# Fv binder against a Bacteroidota DUF493 domain-containing protein

The target was a DUF493 domain-containing protein from Bacteroidota; the sequence shown may be only one domain of it. The binder was an antibody Fv, made of a VH and a VL chain. Residues are numbered sequentially along each chain as shown, not by an antibody scheme.

Target sequence: MEQEEEKDFYDRLRKELAESTSWPSDYLFKFIVATDDNKIQTIHKIFDNSGAVIESRQSRKGKYTSISVTIHLADPDAVIEYYKQVSRIEGVISL

Starting design, VH and VL: VH: EVQLVQSGAEVKKPGASVKVSCKASGYIFLLSIVSWVRQAPGQRLEWMGYISAIKGNTKYNEKFTGRVTITRDTSASTAYMELSSLRSEDTAVYYCARQFNNEDSDTATIFDYWGQGTLVTVSS VL: DIQMTQSPSSLSASVGDRVTITCRASQDIGDALNWYQQKPGKAPKLLLYYADNLQSGVPSRFSGSGSGTDYTLTISSLQPEDFATYFCQQSSIVTATFGGGTKVEIK

Computed backbone of the complex, before any changes:
Amino acid sequence: MEQEEEKDFYDRLRKELAESTSWPSDYLFKFIVATDDNKIQTIHKIFDNSGAVIESRQSRKGKYTSISVTIHLADPDAVIEYYKQVSRIEGVISL
Amino acid sequence: EVQLVQSGAEVKKPGASVKVSCKASGYIFLLSIVSWVRQAPGQRLEWMGYISAIKGNTKYNEKFTGRVTITRDTSASTAYMELSSLRSEDTAVYYCARQFNNEDSDTATIFDYWGQGTLVTVSS
Amino acid sequence: DIQMTQSPSSLSASVGDRVTITCRASQDIGDALNWYQQKPGKAPKLLLYYADNLQSGVPSRFSGSGSGTDYTLTISSLQPEDFATYFCQQSSIVTATFGGGTKVEIK
């Protein structure tokens, strides 16, 4: 993703989040990753001390891990900052 | 109102490629996953793969290894599926579908809204 | 890989009948199963997800049950608009597998 395209993407996302929901609000993140203890721990650390409730479950064969994060956030920028942090992890699918 | 509107029917020769579009409206496309599912005449539905709009991550059904490419254009809220090296058995209706995501499910492949379908006919 | 087997492949019923359709997975899928309705020339419509959760806007005459490998879709009183083909689908974190379908026809 080119830097201008990424900036445009998040600018559009910010606008959509502001229009679709009243803030502050509870927000549900769901991430999917090929099961890797380091990646899972990195996601947990990103949400440390945020008041988030984190649940994880593995696929039947353990090949994939689904991580659900419920967290109360002040505004769309807070949501976007978490997406940017998680996006640094290779191979994470954000839902 | 959630809508997924697909491009029109296509007639192709064996060996060609086809690219089907799926334009989303009525929800935040940027936070969504779009799957592609096909149905050959009289056959079951067959999942082909998905794309996550936020990072463009894809996953494909191994049956289509090397032949399917799924992309998206976030500025146009549109997903695309391209199938190459077409064969007569690829004649099918191709659907895009939105993946449902809420706290009631710990799985991701639940398809709550579907496009109208695109008939692709492959004939010599 | 998980295989999904539906039975029967077709059935004939009258308006008002109780209809049951079964779906069997080749291994335990932990209630990760969805049900869809498809009418001729139309896209599938989600009826139930995660075995027994009714999708918004779906009539309460549709219900799901089952566990492990065996799952059932029930229509308590068949209506004229319910004549269609019904598919089960094994739900996964990343992949999906569909059953062969059950066509419900007018008797």
């Amino acid at each position: 993703m080119e830097q201008e395209e990424e900036k445009d993407f998040y600018d559009r996302l910010r606008k959509e989040l502001a229009e679709s929901t009243s803030w502050p609000s509870d927000y549900l993140f769901k991430f999917i990753v090929a099961t890797d203890d380091n990646k899972i721990q990195t996601i947990h650390k990103i949400f440390d001390n945020s008041g988030a409730v984190i649940e994880s479950r593995q696929s039947r064969k353990g090949k994939y891990t689904s991580i659900s994060v419920t967290i109360h956030l002040a505004d769309p920028d807070a949501v976007i900052e978490y997406y940017k942090q998680v996006s640094r992890i290779e191979g994470v699918i954000s839902l | 109102e959630v809508q997924l509107v697909q491009s029109g029917a296509e007639v192709k020769k064996p060996g060609a490629s086809v690219k089907v579009s799926c334009k989303a409206s009525g929800y935040i496309f940027l936070l969504s996953i779009v799957s592609w599912v096909r149905q050959a005449p009289g056959q079951r539905l067959e999942w082909m793969g998905y794309i996550s709009a936020i990072k463009g991550n894809t996953k494909y059904n191994e049956k289509f290894t090397g032949r399917v490419t799924i992309t998206r254009d976030t500025s146009a809220s549109t997903a695309y599926m391209e199938l190459s090296s077409l064969r007569s058995e690829d004649t099918a209706v191709y659907y895009c579908a939105r993946q449902f995501n809420n706290e009631d499910s710990d799985t991701a492949t639940i398809f709550d809204y579907w496009g109208q379908g695109t008939l692709v006919t492959v004939s010599s | 890989d998980i295989q999904m087997t539906q039975s029967p492949s077709s059935l004939s019923a009258s308006v008002g009948d109780r209809v049951t359709i079964t779906c069997r997975a080749s291994q335990d899928i932990g209630d990760a199963l969805n049900w869809y309705q498809q009418k001729p020339g139309k896209a599938p419509k989600l009826l139930l997800y995660y075995a027994d959760n009714l999708q918004s806007g779906v009539p309460s005459r549709f219900s799901g049950s089952g566990s492990g490998t065996d799952y059932t879709l029930t229509i308590s009183s068949l209506q004229p608009e319910d004549f269609a083909t019904y598919f089960c689908q094994q739900s996964s974190i990343v992949t999906a597998t569909f059953g062969g379908g059950t066509k419900v026809e007018i008797k």

Structures and outcomes alike were computed, not measured: each effect came from comparing how favorably a structure prediction model judged the interface with and without the change. Whether any of these designs really binds is unknown. In each round, one or two mutations were made to the running best, and the result replaced it only if it was predicted to be better.

## The site

The modelled site had a greasy side and a basic side. On the greasy side, VH met target helix residues F9, L13 and Y83 and the tail residues I93, S94 and L95. CDR-H1 supplied L30, L31 and I33, and CDR-H2 supplied Y50 and I54. R12 and E16 put charge right beside this patch.

The basic side held target K30, R57, R60 and K61, next to the strand residues I32, Y64 and S66. Here CDR-H3 of VH lay over K30 and R57, with D106 in a salt bridge to R57. In VL, I93 and V94 of CDR-L3 covered I32 and Y64.

## CDR-L3 of VL

The first round changed one VL residue, S92D. The prediction was a large gain of affinity, and D92 was carried forward. S92 had no steady contact with the target, and neither did D92, so the contacts don't explain the result. An added negative charge may simply have suited a target surface rich in lysine and arginine, but that is an inference.

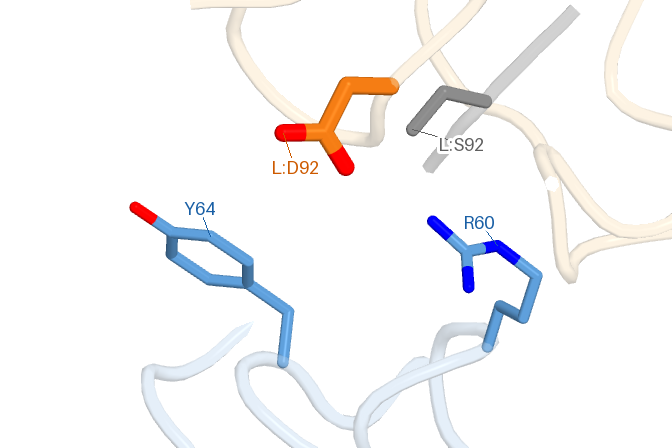
VL S92D near target residues R60 and Y64, with the old side chain in gray, the new one in orange and the target in blue. Dashes in these pictures mark polar contacts in a single prediction; a bond that most other predictions lack is treated as absent in the text.

## CDR-H1 and CDR-H2 of VH

The next round took VH L30R. With this mutation, binding was predicted to come out far weaker than for the running best, which stayed as it was. L30 sat in CDR-H1 against target F9, R12 and L13. R30 still touched all three and even gained a salt bridge with E16, but it also brought a positive charge close to R12, and VH T74 lost its hydrogen bond to R12. The likely reason is that a charged side chain was a poor substitute for a greasy one beside F9 and L13.

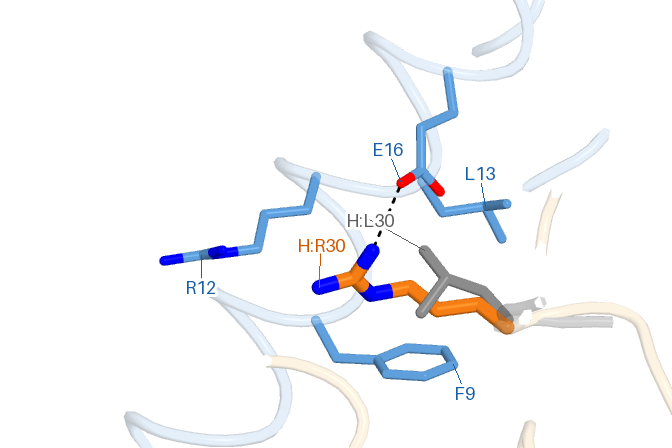
VH L30R beside target residues F9, R12, L13 and E16.

VH S52T + VL I29S followed. Swapped into the running best, the pair was predicted to leave binding about unchanged, and it was not kept. S52, in CDR-H2, made only slight contact with target I93 and S94, while T52 packed against I93. In CDR-L1, I29 had no steady contact and S29 only grazed R60. VH K59 also ended up near target K63, a pairing of like charges. None of these shifts was large, which fits the flat result.

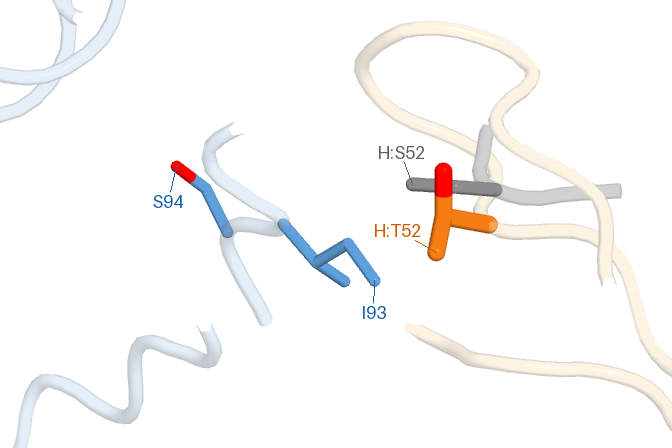
VH S52T at target residues I93 and S94.

VH L30R returned in the following round, this time with VL D28E. The pair appeared strongly detrimental to predicted binding and was dropped. L30 had its usual place on F9, R12 and L13, and D28 in CDR-L1 had lightly touched R60. The model gave no reliable placement for the variant, so its new contacts can't be read. D28E kept the negative charge, and L30R had already been predicted to do great harm alone, so the arginine may account for much of the loss.

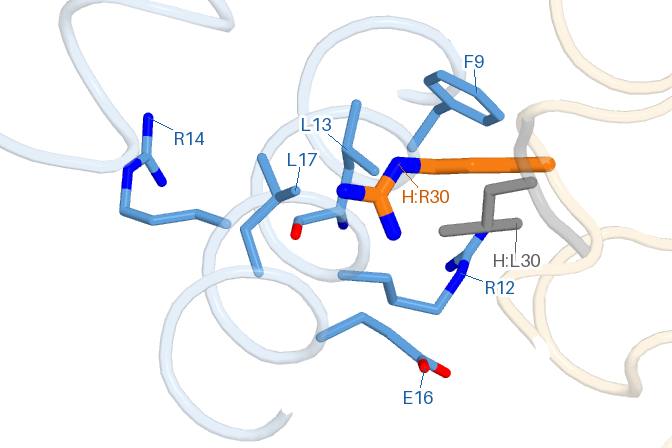
VH L30R laid onto the earlier design's pose, with target residues F9, R12, L13, R14, E16 and L17.

VH L30F + I33A, both in CDR-H1, was predicted to weaken binding to the target, and the running best stood. F30 kept the contacts with F9, R12 and L13. I33 had packed on target L95, and A33 reached nothing steadily. VH A53 and A108 moved onto L95, and A53 formed a backbone-to-backbone hydrogen bond with S94, but VH T74 lost its contact with F9. The smaller side chain at 33 probably gave up useful greasy contact, though the two mutations were never separated.

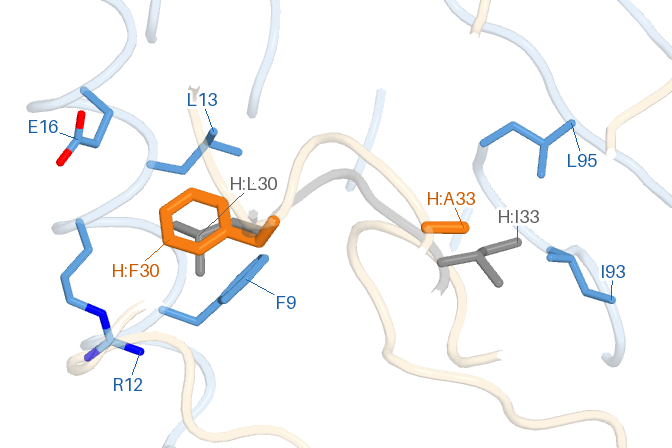
VH L30F and I33A near target residues F9, R12, L13, E16, I93 and L95.

The next pair was VH Y50K + VL I29N. The binder carrying it was expected to bind the target far less avidly than the running best, so neither mutation was kept. Y50, in CDR-H2, had packed on target I93, while VL I29 had made no steady contact. The variant's pose was not reliable enough to show what replaced them. Trading an aromatic ring for a charged chain next to an isoleucine is a plausible cause, but the pairing leaves it unproven.

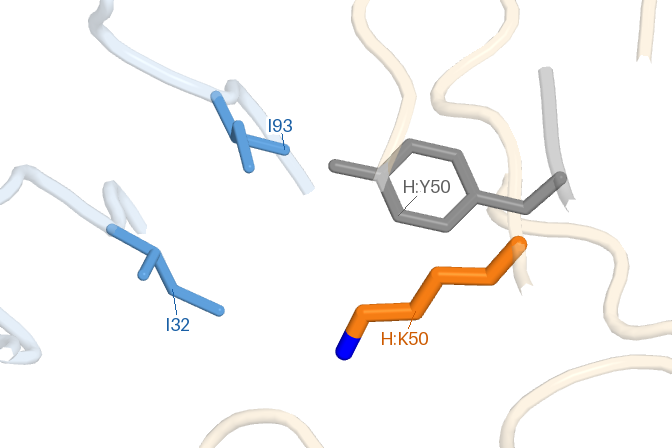
VH Y50K near target residues I32 and I93.

VH L30H + S105R came next, with a large loss of affinity as the predicted outcome; the running best was unchanged. L30 had held the F9, R12 and L13 contacts, and S105, in CDR-H3, had lain lightly against target K30 and S68. Again the pose was too uncertain to read. Histidine is more polar than leucine, and R105 would have put a positive charge near the K30 lysine. Either could have hurt.

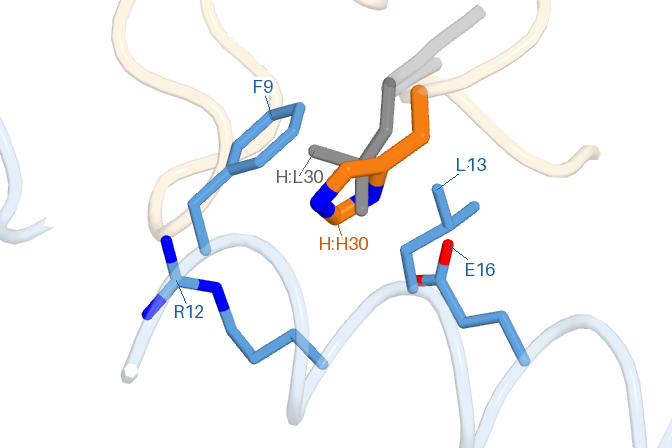
VH L30H beside target residues F9, R12, L13 and E16.

## CDR-H3 and the strand face

With VH F100L + VL I93Y, binding was predicted to come out far stronger than for the running best, and both mutations were carried forward. F100, in CDR-H3, had no steady contact with the target, and neither did L100. VL I93 had packed on target I32 and S59, whereas Y93 spread over I32, Q58, S59, Y64 and S66. VH E103 gained a backbone hydrogen bond to K30, while VH I54 lost its contact with S94. The broader reach of the tyrosine is the likeliest source of the gain, but F100L was not tried separately.

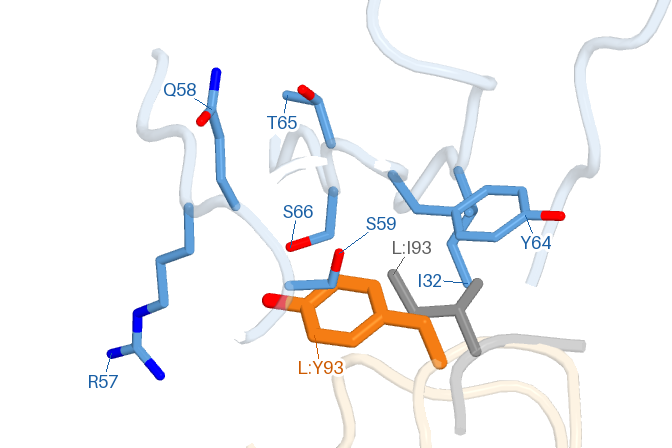
VL I93Y among target residues I32, R57, Q58, S59, Y64, T65 and S66.

VH Y27F + VL V94I was then swapped into the new running best, where it was predicted not to alter binding appreciably. Neither mutation was kept. Y27, in CDR-H1, only brushed E16, and F27 did the same. V94, next to Y93 in CDR-L3, had packed on Y64, and I94 touched I32 as well. One more methyl group's worth of greasy surface seemingly made little difference.

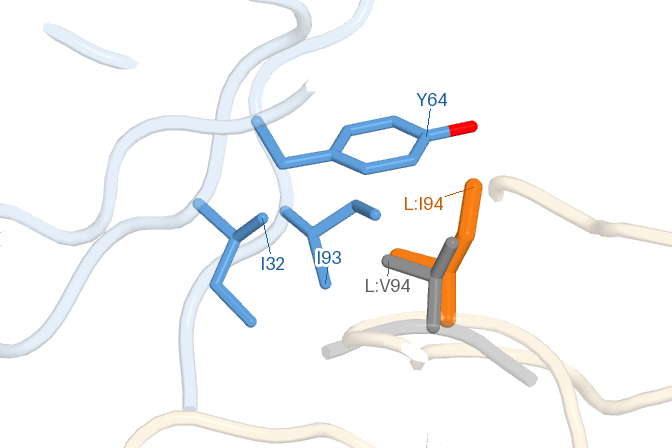
VL V94I near target residues I32, Y64 and I93.

## CDR-H1 against the F9 helix

VH L30K + A53I appeared strongly detrimental to predicted binding, and the running best stayed. The new lysine made a salt bridge with E16 and still packed on F9, but the contacts with R12 and L13 were gone. A53, in CDR-H2, had barely met F9, and I53 had no steady contact. Elsewhere, VH I33 packed on target I93, VH K55 made a hydrogen bond to the backbone of I89, and VH N102 replaced E103 in a backbone hydrogen bond to target K30. VL Y93 let go of I32. As with arginine, the salt bridge did not seem to make up for the lost greasy contact.

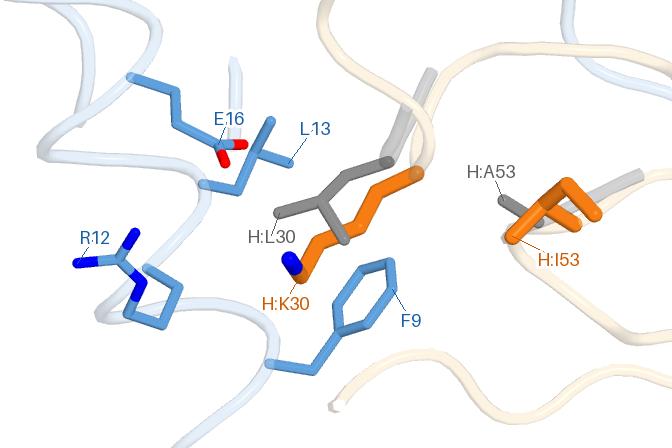
VH L30K and A53I near target residues F9, R12, L13 and E16.

VH L30K, now by itself, was predicted to weaken binding to the target by a large margin, and it was not kept. L30 had its familiar contacts with F9, R12 and L13, but the variant's pose was too uncertain to say what the lysine did. The result did show that this mutation needed no partner to be predicted harmful, in line with a charge sitting badly in a mostly greasy spot.

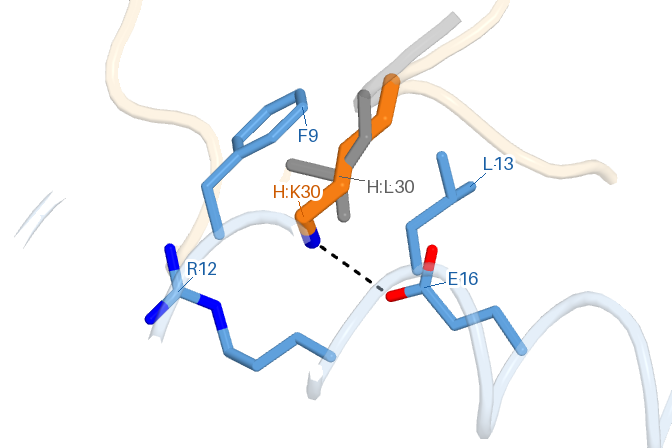
VH L30K beside target residues F9, R12, L13 and E16.

## CDR-H2 and CDR-H3 of VH, with their VL neighbors

The binder with VH K55G + S105T was expected to bind the target more avidly than the running best, and both mutations were carried forward. K55, in CDR-H2, had packed on target S87, a contact G55 gave up. S105 had offered K30 a backbone hydrogen bond; T105 kept it and added a second hydrogen bond to K30. VH N101 and N102 also gained hydrogen bonds to K30, N102 through its backbone, while E103 lost its own. VH I54 regained S94. The firmer hold on K30 may explain the gain, though the share of each mutation is unknown.

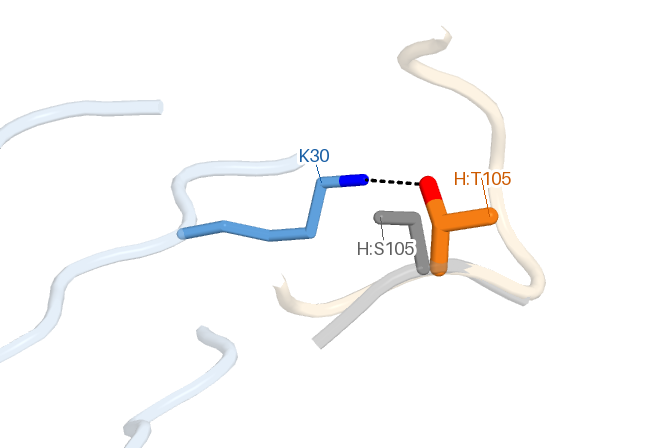
VH S105T at target residue K30.

For VH S52A + VL A32G, the predicted outcome was a gain of affinity, and the pair joined the running best. S52 had made a hydrogen bond to the backbone of S94, and A52 only skimmed I93 and S94. A32, in CDR-L1, had no steady contact, nor did G32. Nearby, however, VL D31 formed a salt bridge with target R57. That pairing of opposite charges may have outweighed the lost hydrogen bond, but nothing isolates which mutation mattered.

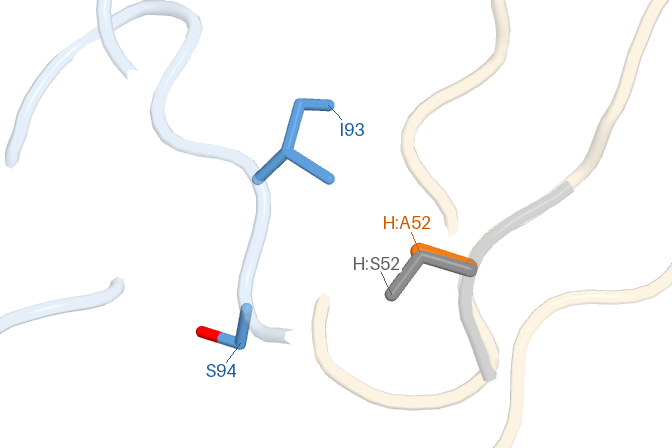
VH S52A at target residues I93 and S94.

With VH N57I alone, binding was predicted to come out about equal to the running best, so N57 stayed. This CDR-H2 asparagine had packed on target I93, and I57 touched V92 and I93 only lightly. A greasier side chain did not bring firmer contact here, which may be why nothing was gained.

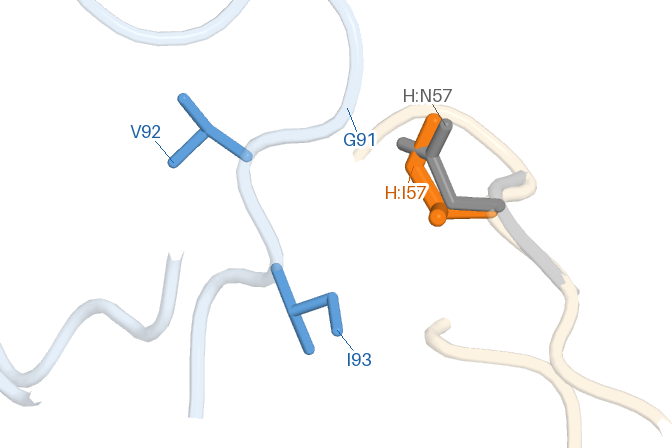
VH N57I near target residues G91, V92 and I93.

Swapped into the running best, VH T105Q + VL V94W was predicted to impair binding badly, and the pair was rejected. T105 had held K30 with two hydrogen bonds, while Q105 barely met it. W94 kept I32 and Y64 and added target I93, and VH E103 packed on L28. Against that, VH N101 lost its hydrogen bond to K30, and VH D106 lost both its hydrogen bond to S66 and its packing there. The weaker grip on K30 and S66 probably mattered more than the extra aromatic contact, although a bulky tryptophan may itself have disturbed the fit.

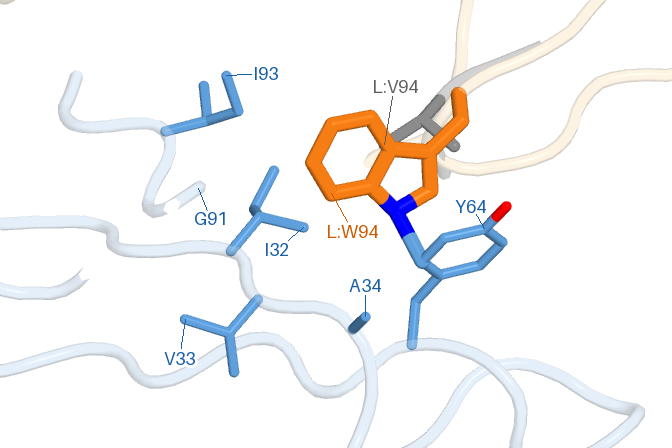
VL V94W among target residues I32, V33, A34, Y64, G91 and I93.

VH Y50H + N102F appeared detrimental to predicted binding, and the running best held. Y50 had packed on target I93, which H50 scarcely touched. N102, in CDR-H3, kept its backbone hydrogen bond to K30 as F102. VH I33 picked up I93, but VH N57 lost it, and D106 again lost S66. The smaller, more polar histidine was probably a weaker partner for I93, though F102 may have contributed.

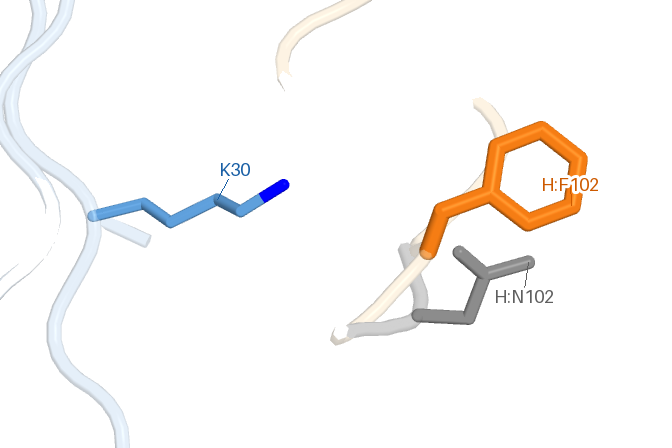
VH N102F at target residue K30.

VH I28H + D106E was predicted to weaken binding to the target greatly, and it was not carried forward. I28, in CDR-H1, had packed on E16, and H28 made a hydrogen bond to it instead. D106 had joined a salt bridge with R57 to a hydrogen bond and packing on S66; E106 kept R57 but lost S66. VH L30 gained contact with E16 and VH T107 with I32. In VL, Q27 lost its hydrogen bond to K61, D28 its packing on R60, and D31 its salt bridge with R57. The longer acid may have fitted less well between R57 and S66, but the two mutations can't be told apart.

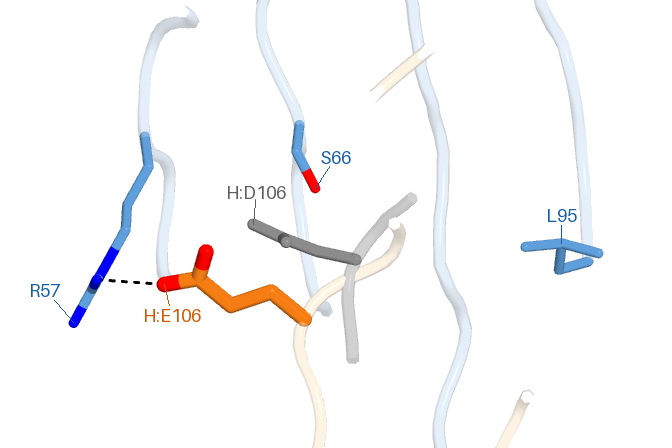
VH D106E near target residues R57, S66 and L95.

## The final design

The overall best was the design carrying VH S52A, K55G, F100L and S105T with VL A32G, S92D and I93Y. It was predicted to bind far better than the starting design, with a confidently modelled interface.

Final design, VH and VL: VH: EVQLVQSGAEVKKPGASVKVSCKASGYIFLLSIVSWVRQAPGQRLEWMGYIAAIGGNTKYNEKFTGRVTITRDTSASTAYMELSSLRSEDTAVYYCARQLNNEDTDTATIFDYWGQGTLVTVSS VL: DIQMTQSPSSLSASVGDRVTITCRASQDIGDGLNWYQQKPGKAPKLLLYYADNLQSGVPSRFSGSGSGTDYTLTISSLQPEDFATYFCQQSDYVTATFGGGTKVEIK

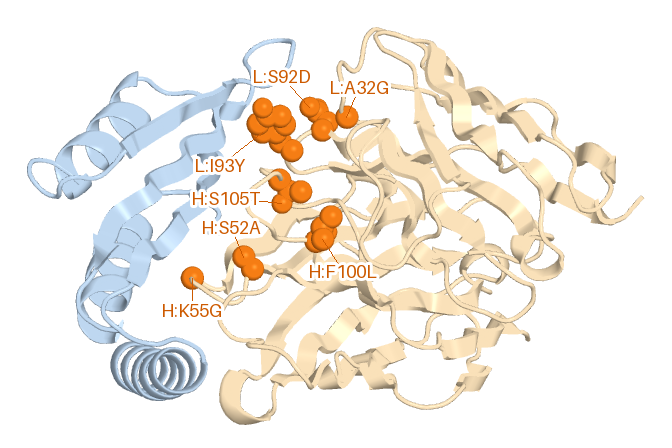
The whole final complex, with the target in pale blue, the binder in pale orange and the side chains that differ from the start shown as orange spheres.

## What this target wants from a binder

The predictions favored a greasy CDR-H1 over the target's F9 and L13. Leucine at VH 30 was the key residue: arginine and lysine were each predicted to do great harm alone, even where a salt bridge with E16 formed. Histidine and phenylalanine appeared only in losing pairs, so the case against them is weaker. I33 and Y50 looked worth keeping for L95 and I93, since the pairs that replaced them also lost.

On the basic side, the predictions favored hydrogen bonds to K30 and acids near R57. Threonine at VH 105 came in with a gain, while arginine and glutamine there belonged to losing pairs. Aspartate at VH 106 reached both R57 and S66, and the one pair that lengthened it lost. In VL, tyrosine at 93 suited the strand face around I32, Y64 and S66, and aspartate at 92 was predicted to help greatly alone, for reasons the contacts don't show.

Other positions looked more forgiving. VH 57 accepted isoleucine without predicted change, VH 52 tolerated threonine and alanine within their pairs, and VL 94 accepted isoleucine, though tryptophan there was part of a heavy loss. The main things to avoid were positive charge against the F9 helix and changes that loosened the hold on K30, R57 and S66.